The chemical problem at this site is how to cover a surface that mixes charged side chains, backbone polar groups and hydrophobic patches. Burying a polar group costs it its water, so the binder must supply a partner in return. The target is a Roadblock/LAMTOR2 domain-containing protein from the Asgard archaea, and the binder is an antibody Fv.

Target sequence: MAVTLVARVQLTTMEPTVLYPIDGGDEQRIAMLAGIVQIVSTALERTDDAEKANMHFMKSERGVIGYSKKGSSVIICEGDSESETSDALKAVLDSKNGSSTDISKKIDKIIQQRGKEIGDLWK

Starting binder: VH: EVQLVESGGGLVQPGGSLRLSCAASGFNLRYYGIHWVRQAPGKGLEWVAAIILYSGRTYYADSVKGRFTISADTSKNTAYLQMNSLRAEDTAVYYCSRRSATQGLAVWGQGTLVTVSS VL: DIQMTQSPSSLSASVGDRVTITCRASQDISDDLAWYQQKPGKAPKLLIYSFDVLKSGVPSRFSGSRSGTDFTLTISSLQPEDFATYYCQQSNDVPYTFGQGTKVEIK

Here is the predicted structure of the unmutated complex.
């Protein structure tokens, strides 16, 4: 429906940490994340170093994958649309010293606000 | 039930070799990172090596680099630690552990003892 | 390599005491810190990951906090089952170094 996954991947180790959903998602989501990590890693290898920190998007079978390099990590989001995925990505990129719980709360707000905006359009 | 079971520990002379196994059940090894952590008698925890199955990447502590090799056989759902040129300071209980995308090292085996002694 | 300096090395406390253990990273590790509990003869047990997220089933008397590169594990009211050795570990970069441990003993 909306944002389905937010993860931080340490580029040195290629090990992700799921930031949303905060309870980690199920085993199927973890398996899909492994595939997404490989795809994003390949895309970043083809990206000029100066552009890696920009927000990038690609289509997936389930929606849109967004990603951006931040320091020694890449932030990866998957959502239904580029707009939602961009908002989630910005929430993580703007977070300073934020915990996983703080980031998850910001993602919940984006999902709630999006549902309200869609509901308003259907009046 | 998610489990890891180590095996292959034992007594070995300095300069010798051992291969440890870490058999996984209840999950598919290929979606995770498998880590080896050791603990010398009466000492703290020391990270040794990792294999990140979905990327194929391996990593080693400097203290074991060049002597130890981590590998896996996904068809057997088992990771391995090949330990060569063993030294007395390698004496420890060796644990394997699983790191998931959602947590740190949340799944641990019970450990296998490696003793390197003349 | 990222050094994890844990203090104190040991402490003595009574049931009901508030216990604080600190771990300092030698460089920025983001939120990539975990806390483990280990009892003699047992494998380590994950308590907290991402510096302040309690693993499912861990009692709420355990909490984690951060100030810069200083990380703190707090036990608000020590229970008999909490006498153990505690380790921090960073997972920001390889090698994934542990602190040297803090042994919590009965006073």
């Amino acid at each position: 429906m909306a944002v389905t996954l937010v993860a931080r991947v340490q580029l040195t180790t290629m090990e992700p940490t799921v930031l949303y959903p905060i309870d980690g998602g199920d085993e199927q989501r973890i398996a899909m994340l492994a595939g997404i990590v490989q795809i994003v890693s390949t895309a970043l290898e083809r990206t000029d170093d100066a552009e890696k920190a920009n927000m990038h998007f690609m289509k997936s079978e389930r929606g849109v994958i967004g990603y951006s390099k931040k320091g020694s990590s890449v932030i990866i989001c998957e959502g239904d649309s580029e707009s939602e995925t961009s908002d989630a990505l910005k929430a993580v990129l703007d977070s300073k010293n934020g915990s996983s719980t703080d980031i998850s709360k910001k993602i919940d707000k984006i999902i709630q606000q999006r549902g309200k905006e869609i509901g308003d359009l259907w009046k | 039930e998610v489990q890891l079971v180590e095996s292959g520990g034992g007594l070995v002379q300095p300069g010798g070799s051992l291969r440890l196994s870490c058999a996984a059940s209840g999950f598919n090894l290929r979606y995770y990172g498998i880590h080896w952590v050791r603990q010398a008698p009466g000492k703290g925890l020391e990270w040794v090596a990792a294999i990140i199955l979905y990327s194929g990447r391996t990593y080693y502590a400097d203290s074991v680099k060049g002597r130890f090799t981590i590998s896996a056989d996904t068809s057997k759902n088992t990771a391995y630690l090949q330990m060569n040129s063993l030294r007395a300071e390698d004496t420890a209980v060796y644990y394997c552990s699983r790191r998931s995308a959602t947590q740190g090292l949340a799944v641990w085996g019970q450990g296998t003892l490696v003793t390197v002694s003349s | 390599d990222i050094q994890m300096t844990q203090s104190p090395s040991s402490l003595s406390a009574s049931v009901g005491d508030r216990v604080t253990i600190t771990c300092r990273a030698s460089q920025d590790i983001s939120d990539d810190l975990a806390w483990y509990q280990q009892k003699p003869g047992k494998a380590p047990k994950l308590l907290i990951y991402s510096f302040d997220v309690l693993k499912s089933g861990v009692p709420s008397r355990f909490s984690g906090s951060r100030s810069g590169t200083d990380f703190t594990l707090t036990i608000s009211s020590l229970q008999p089952e909490d006498f153990a050795t505690y380790y921090c570990q960073q997972s920001n970069d390889v090698p994934y170094t542990f602190g040297q441990g803090t042994k919590v003993e009965i006073k």

All structures and binding effects here come from computation, and none is an experimental finding. H: and L: mark the binder's heavy and light chains, each numbered sequentially, while target residues have no prefix. The parent sequence is the best design so far.

## Variant 1: CDR-H1 and CDR-L2

The binder with H:Y32→H and L:S50→Y is predicted to underperform the parent sequence. In the parent, H:Y32 rests on helix residue I30, and L:S50 only grazes T17 and S100. The variant cannot be placed reliably on the target. Lost packing or crowding could be responsible, and neither substitution is kept.

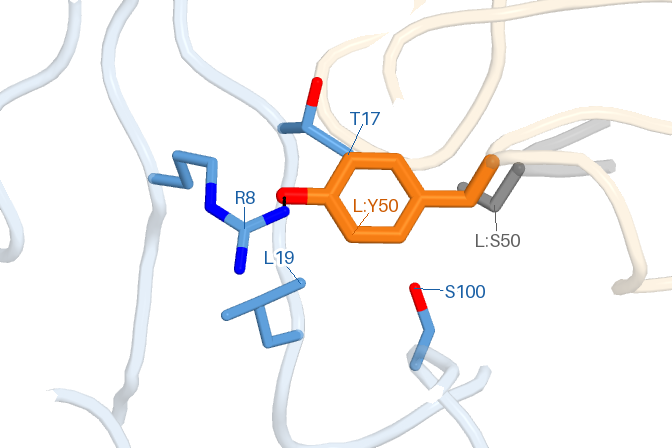
L:S50→Y near R8, T17, L19 and S100, with the old side chain gray, the new one orange and target residues blue. Here and below, any dashes link polar atoms that lie close in one sampled model; the text goes by what most predictions agree on, which may be fewer bonds.

## Variant 2: CDR-L1

Under L:S30→W, the predicted affinity moves upward. Serine scarcely reaches strand residue R8, whereas tryptophan packs against it. A broad indole ring suits arginine's flat, charged head and aliphatic stem, which plausibly explains the gain. The substitution is carried forward.

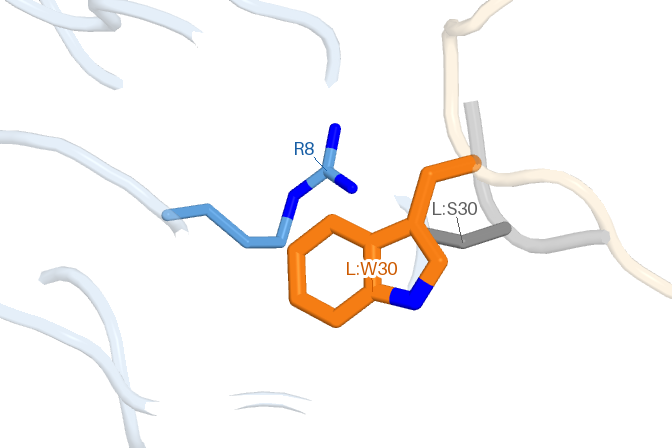
L:S30→W beside R8.

## Variant 3: CDR-H1

Carrying H:Y32→I, the binder is expected to bind far worse than the parent sequence. Tyrosine's contact with I30 gives way to an uncertain binding orientation. Isoleucine is hydrophobic but shorter and branched, so ring shape and reach may matter here. H:Y32 stays.

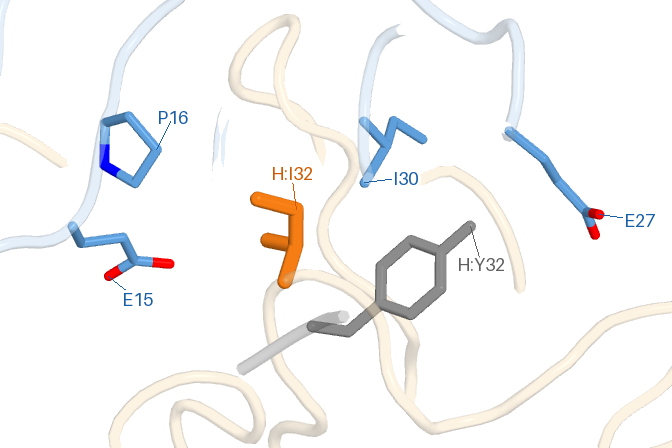
H:Y32→I with E15, P16, E27 and I30.

## Variant 4: CDR-H3 and CDR-L3

In the variant with H:R99→Y and L:D93→N, the modelled hold on the target is stronger. Tyrosine gives up arginine's salt bridge to strand residue E15, but still packs there and hydrogen-bonds to T17 and the P16 backbone. L:N93 keeps the hydrogen bond to T12 with less packing. This comparison cannot divide the credit, and both substitutions are kept.

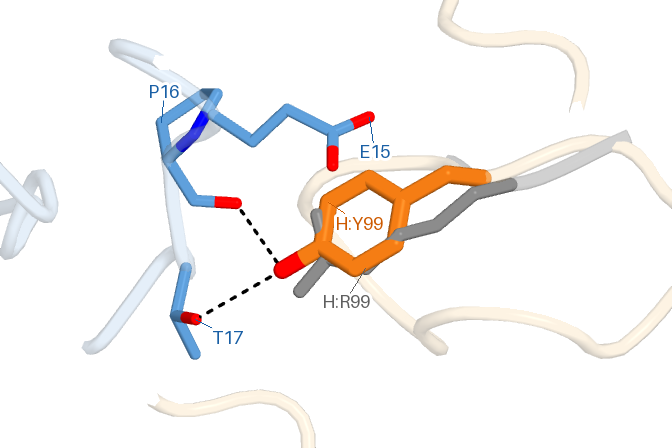
H:R99→Y beside E15, P16 and T17.

## Variant 5: CDR-H2

The binder is altered by H:S55→D, and its predicted grip is thereby loosened. Serine brushes Q38, while aspartate lies against M14, and neighboring H:Y54 gains packing on V37. The added contacts do not explain the loss, though desolvating a carboxylate beside methionine may be costly. Serine stays.

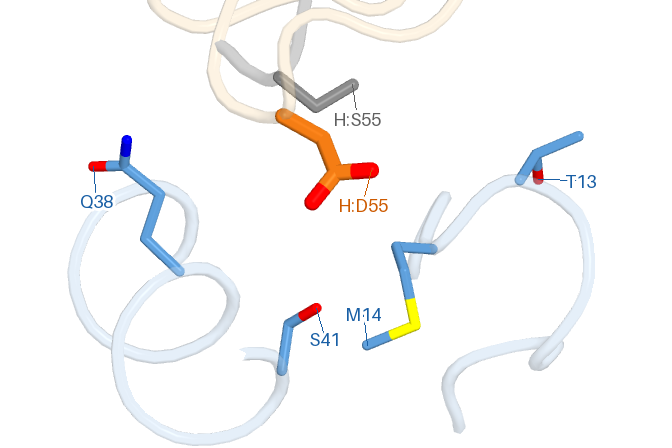
H:S55→D with T13, M14, Q38 and S41.

## Variant 6: CDR-H1

The binder with H:G33→R is predicted to underperform the parent sequence by a wide margin. Glycine lies just within reach of E15, but arginine yields no dependable model of the complex. Despite the opposite charge nearby, there is probably no room for so long a side chain. Glycine stays.

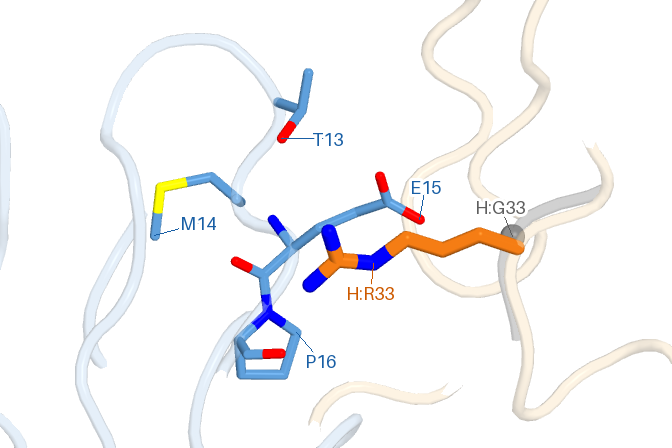
H:G33→R, laid onto the parent's pose, with T13, M14, E15 and P16.

## Variant 7: CDR-H3 and CDR-L1

Under H:Y99→R and L:W30→S, the computed affinity moves downward. Arginine repeats tyrosine's contacts with E15, P16 and T17, here without a salt bridge. Serine surrenders tryptophan's packing on R8 and K70. That loss fits variant 2, although either reversion could contribute, and both are dropped.

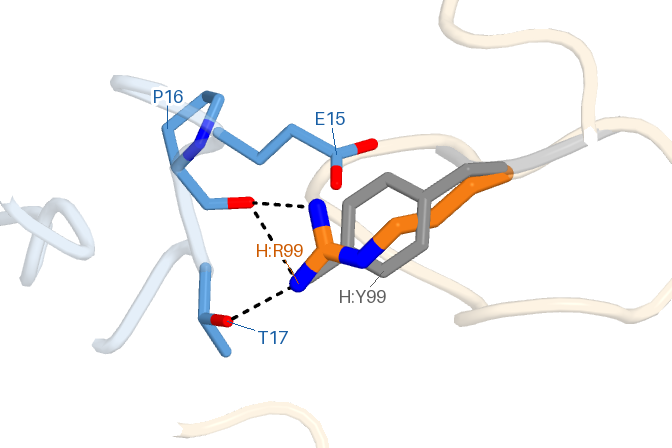
H:Y99→R beside E15, P16 and T17.

## Variant 8: CDR-L3

Carrying L:N93→D, the binder is predicted to bind much like the parent sequence. Amide and carboxylate both hydrogen-bond to loop residue T12, so charge seems unimportant here. This points to H:Y99 as the likelier source of the gain in variant 4. L:N93 stays.

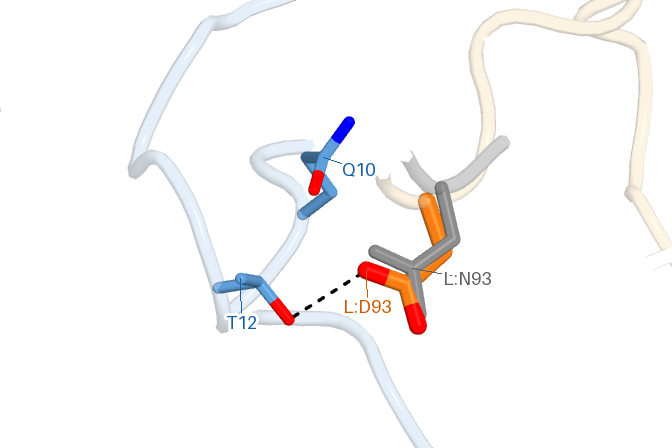
L:N93→D beside Q10 and T12.

## Variant 9: CDR-L1

In the L:D31→N variant, the binder's hold is expected to be stronger. Aspartate forms a salt bridge with R8 and a hydrogen bond with S100; asparagine instead bonds to the backbone of loop residue G98. An amide can donate a hydrogen bond and is cheaper to bury, which may outweigh the lost ion pair. The substitution is carried forward.

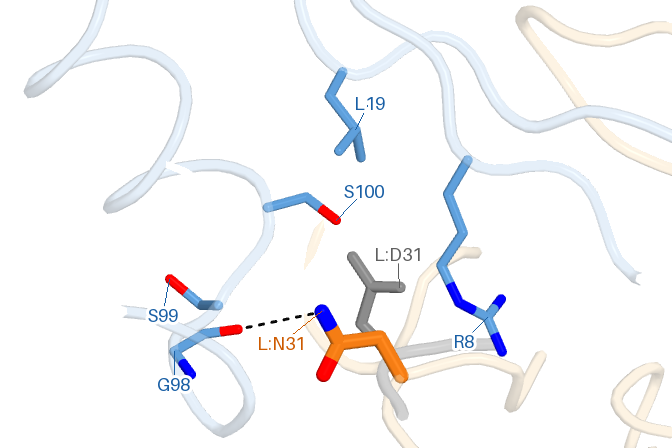
L:D31→N with R8, L19, G98, S99 and S100.

## Variant 10: CDR-H3 and the light framework

The binder is altered by H:Y99→F and L:Y49→E, which loosen its modelled grip. Phenylalanine still packs on E15 but, lacking the hydroxyl, loses the hydrogen bonds to P16 and T17. Neither residue at L:49 touches the target consistently. The missing hydroxyl is a plausible cause, though an indirect framework effect remains possible. Neither substitution is kept.

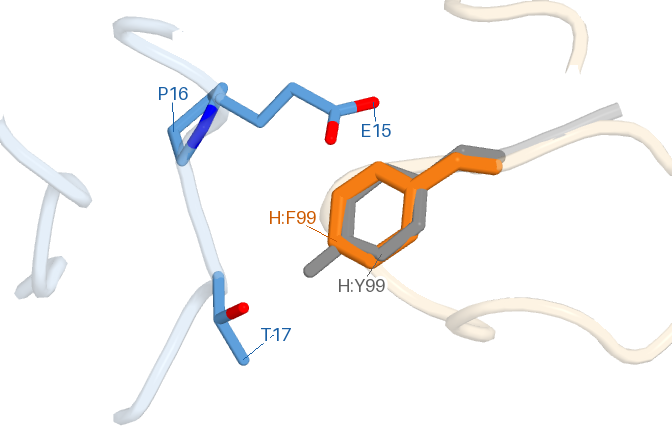
H:Y99→F beside E15, P16 and T17.

## Variant 11: CDR-H1 and CDR-H3

The binder with H:Y31→L and H:A101→R is predicted to fall far short of the parent sequence. H:Y31 normally covers helix residues E27 and A31, while H:A101 fits against P16 and pairs backbone to backbone with V18. The variant has no reliable placement. Arginine may crowd that pairing, or the lost ring may matter. Both substitutions are discarded.

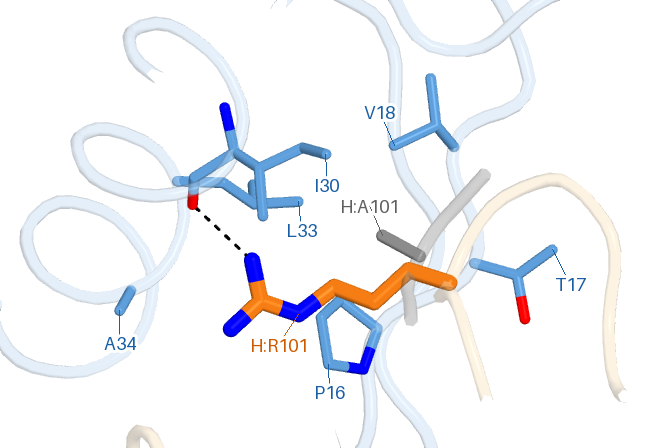
H:A101→R with P16, T17, V18, I30, L33 and A34.

## Variant 12: CDR-H3

Under H:T102→S, the predicted affinity hardly moves. Threonine packs on V18 and G25, whereas serine only skims G24, G25 and I30. The methyl group apparently contributes little, or small light-chain contact shifts compensate. Threonine stays.

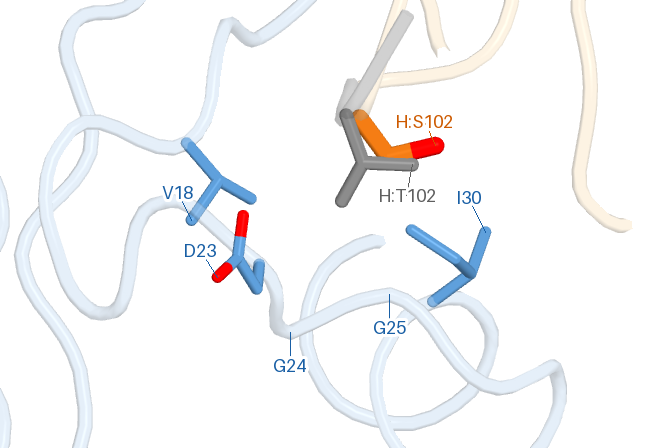
H:T102→S with V18, D23, G24, G25 and I30.

## Variant 13: CDR-H3

Carrying H:Y99→R alone, the binder is computed to bind worse than the parent sequence. Arginine keeps the hydrogen bonds to P16 and T17 and restores the E15 salt bridge, while H:Y54 loses its bond to Q38 and H:R57 its salt bridge to E45. Tyrosine may satisfy the same strand with a lower desolvation cost and a better fit for its neighbors. It stays.

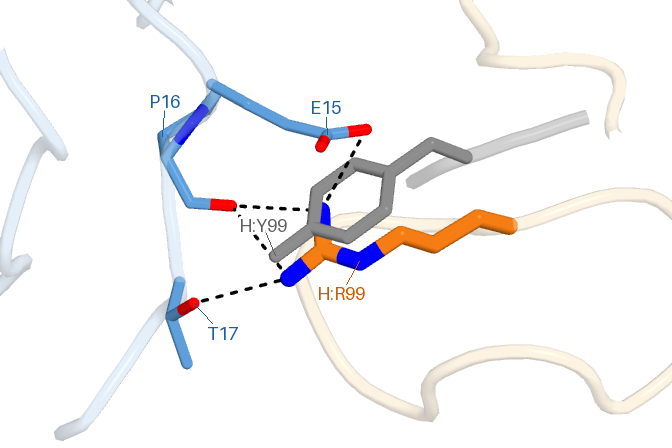
H:Y99→R with E15, P16 and T17.

## Variant 14: CDR-H2

In the H:Y59→N variant, the predicted hold on the target is stronger. Tyrosine covers T12 and T13 and bonds to the T12 backbone, whereas asparagine only packs on T13. Meanwhile H:R57 leaves E45, packs on T13 and bonds to the L11 backbone. The smaller residue may let that arginine settle against the loop. The substitution is carried forward.

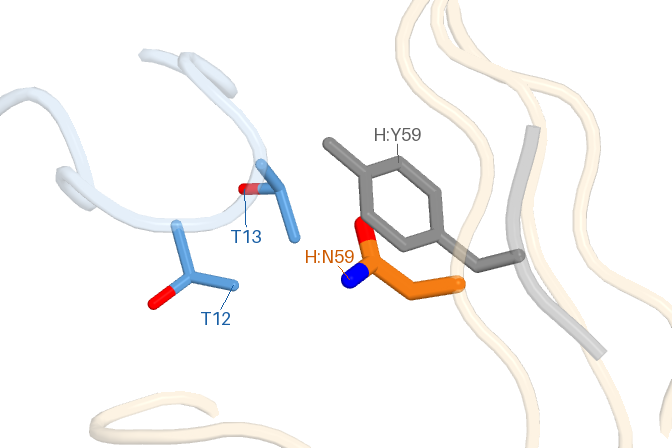
H:Y59→N beside T12 and T13.

## Variant 15: CDR-L2 and CDR-L3

The binder is altered by L:D52→Q and L:N92→L, and its computed grip is loosened. Aspartate bonds to the side chain and backbone of S100, but glutamine finds no lasting partner. Leucine trades asparagine's hydrogen bonds with Q10 and S72 for packing and a backbone bond at R8. Either polar loss could be responsible, and neither substitution is kept.

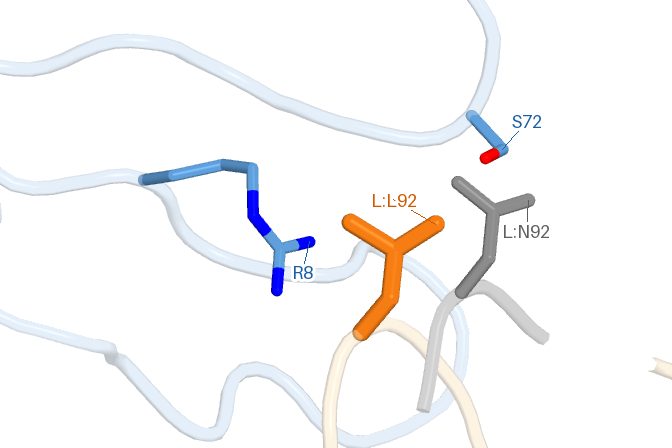
L:N92→L beside R8 and S72.

## What the target asks of a binder

The best design carries H:Y59→N, H:R99→Y, L:S30→W, L:D31→N and L:D93→N. It is predicted to bind far better than the starting binder, with a confidently modelled interface.

Final binder: VH: EVQLVESGGGLVQPGGSLRLSCAASGFNLRYYGIHWVRQAPGKGLEWVAAIILYSGRTNYADSVKGRFTISADTSKNTAYLQMNSLRAEDTAVYYCSRYSATQGLAVWGQGTLVTVSS VL: DIQMTQSPSSLSASVGDRVTITCRASQDIWNDLAWYQQKPGKAPKLLIYSFDVLKSGVPSRFSGSRSGTDFTLTISSLQPEDFATYYCQQSNNVPYTFGQGTKVEIK

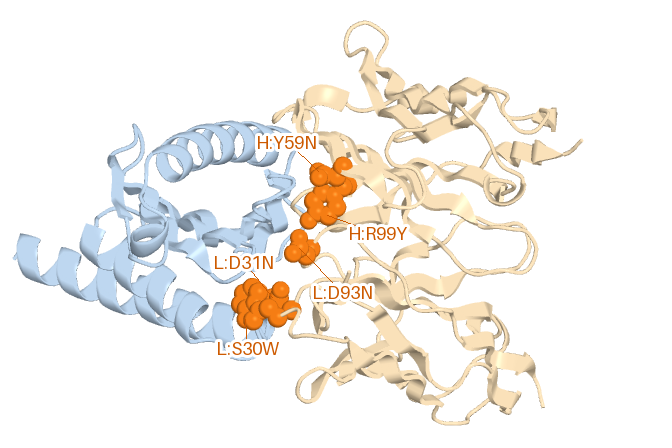
The final complex, with the target pale blue, the binder pale orange and side chains that differ from the start as orange spheres.

The predictions favor aromatic side chains at H:Y32, against I30, and at L:W30, which in the final model packs on R8, L19, K70, V92 and I103. Along the E15–V18 strand, they favor tyrosine at H:99, offering both packing and a hydroxyl, with H:H35 bonding to E15 and H:A101 pairing with V18.

At the target's loops, the models prefer compact amides: L:N31 by G98 and H:N59 by T13. L:D52 and L:N92 appear worth preserving as polar partners for S100 and S72, though they are only tested together. L:93 tolerates asparagine or aspartate, and H:102 threonine or serine.

The predictions argue against arginine at H:33, isoleucine at H:32, aspartate at H:55 and, less certainly, bulk at H:101 or L:50. They also caution against choosing residues by opposite charge alone, since at both H:99 and L:31 a neutral hydrogen-bonding side chain is favored over one that can form a salt bridge.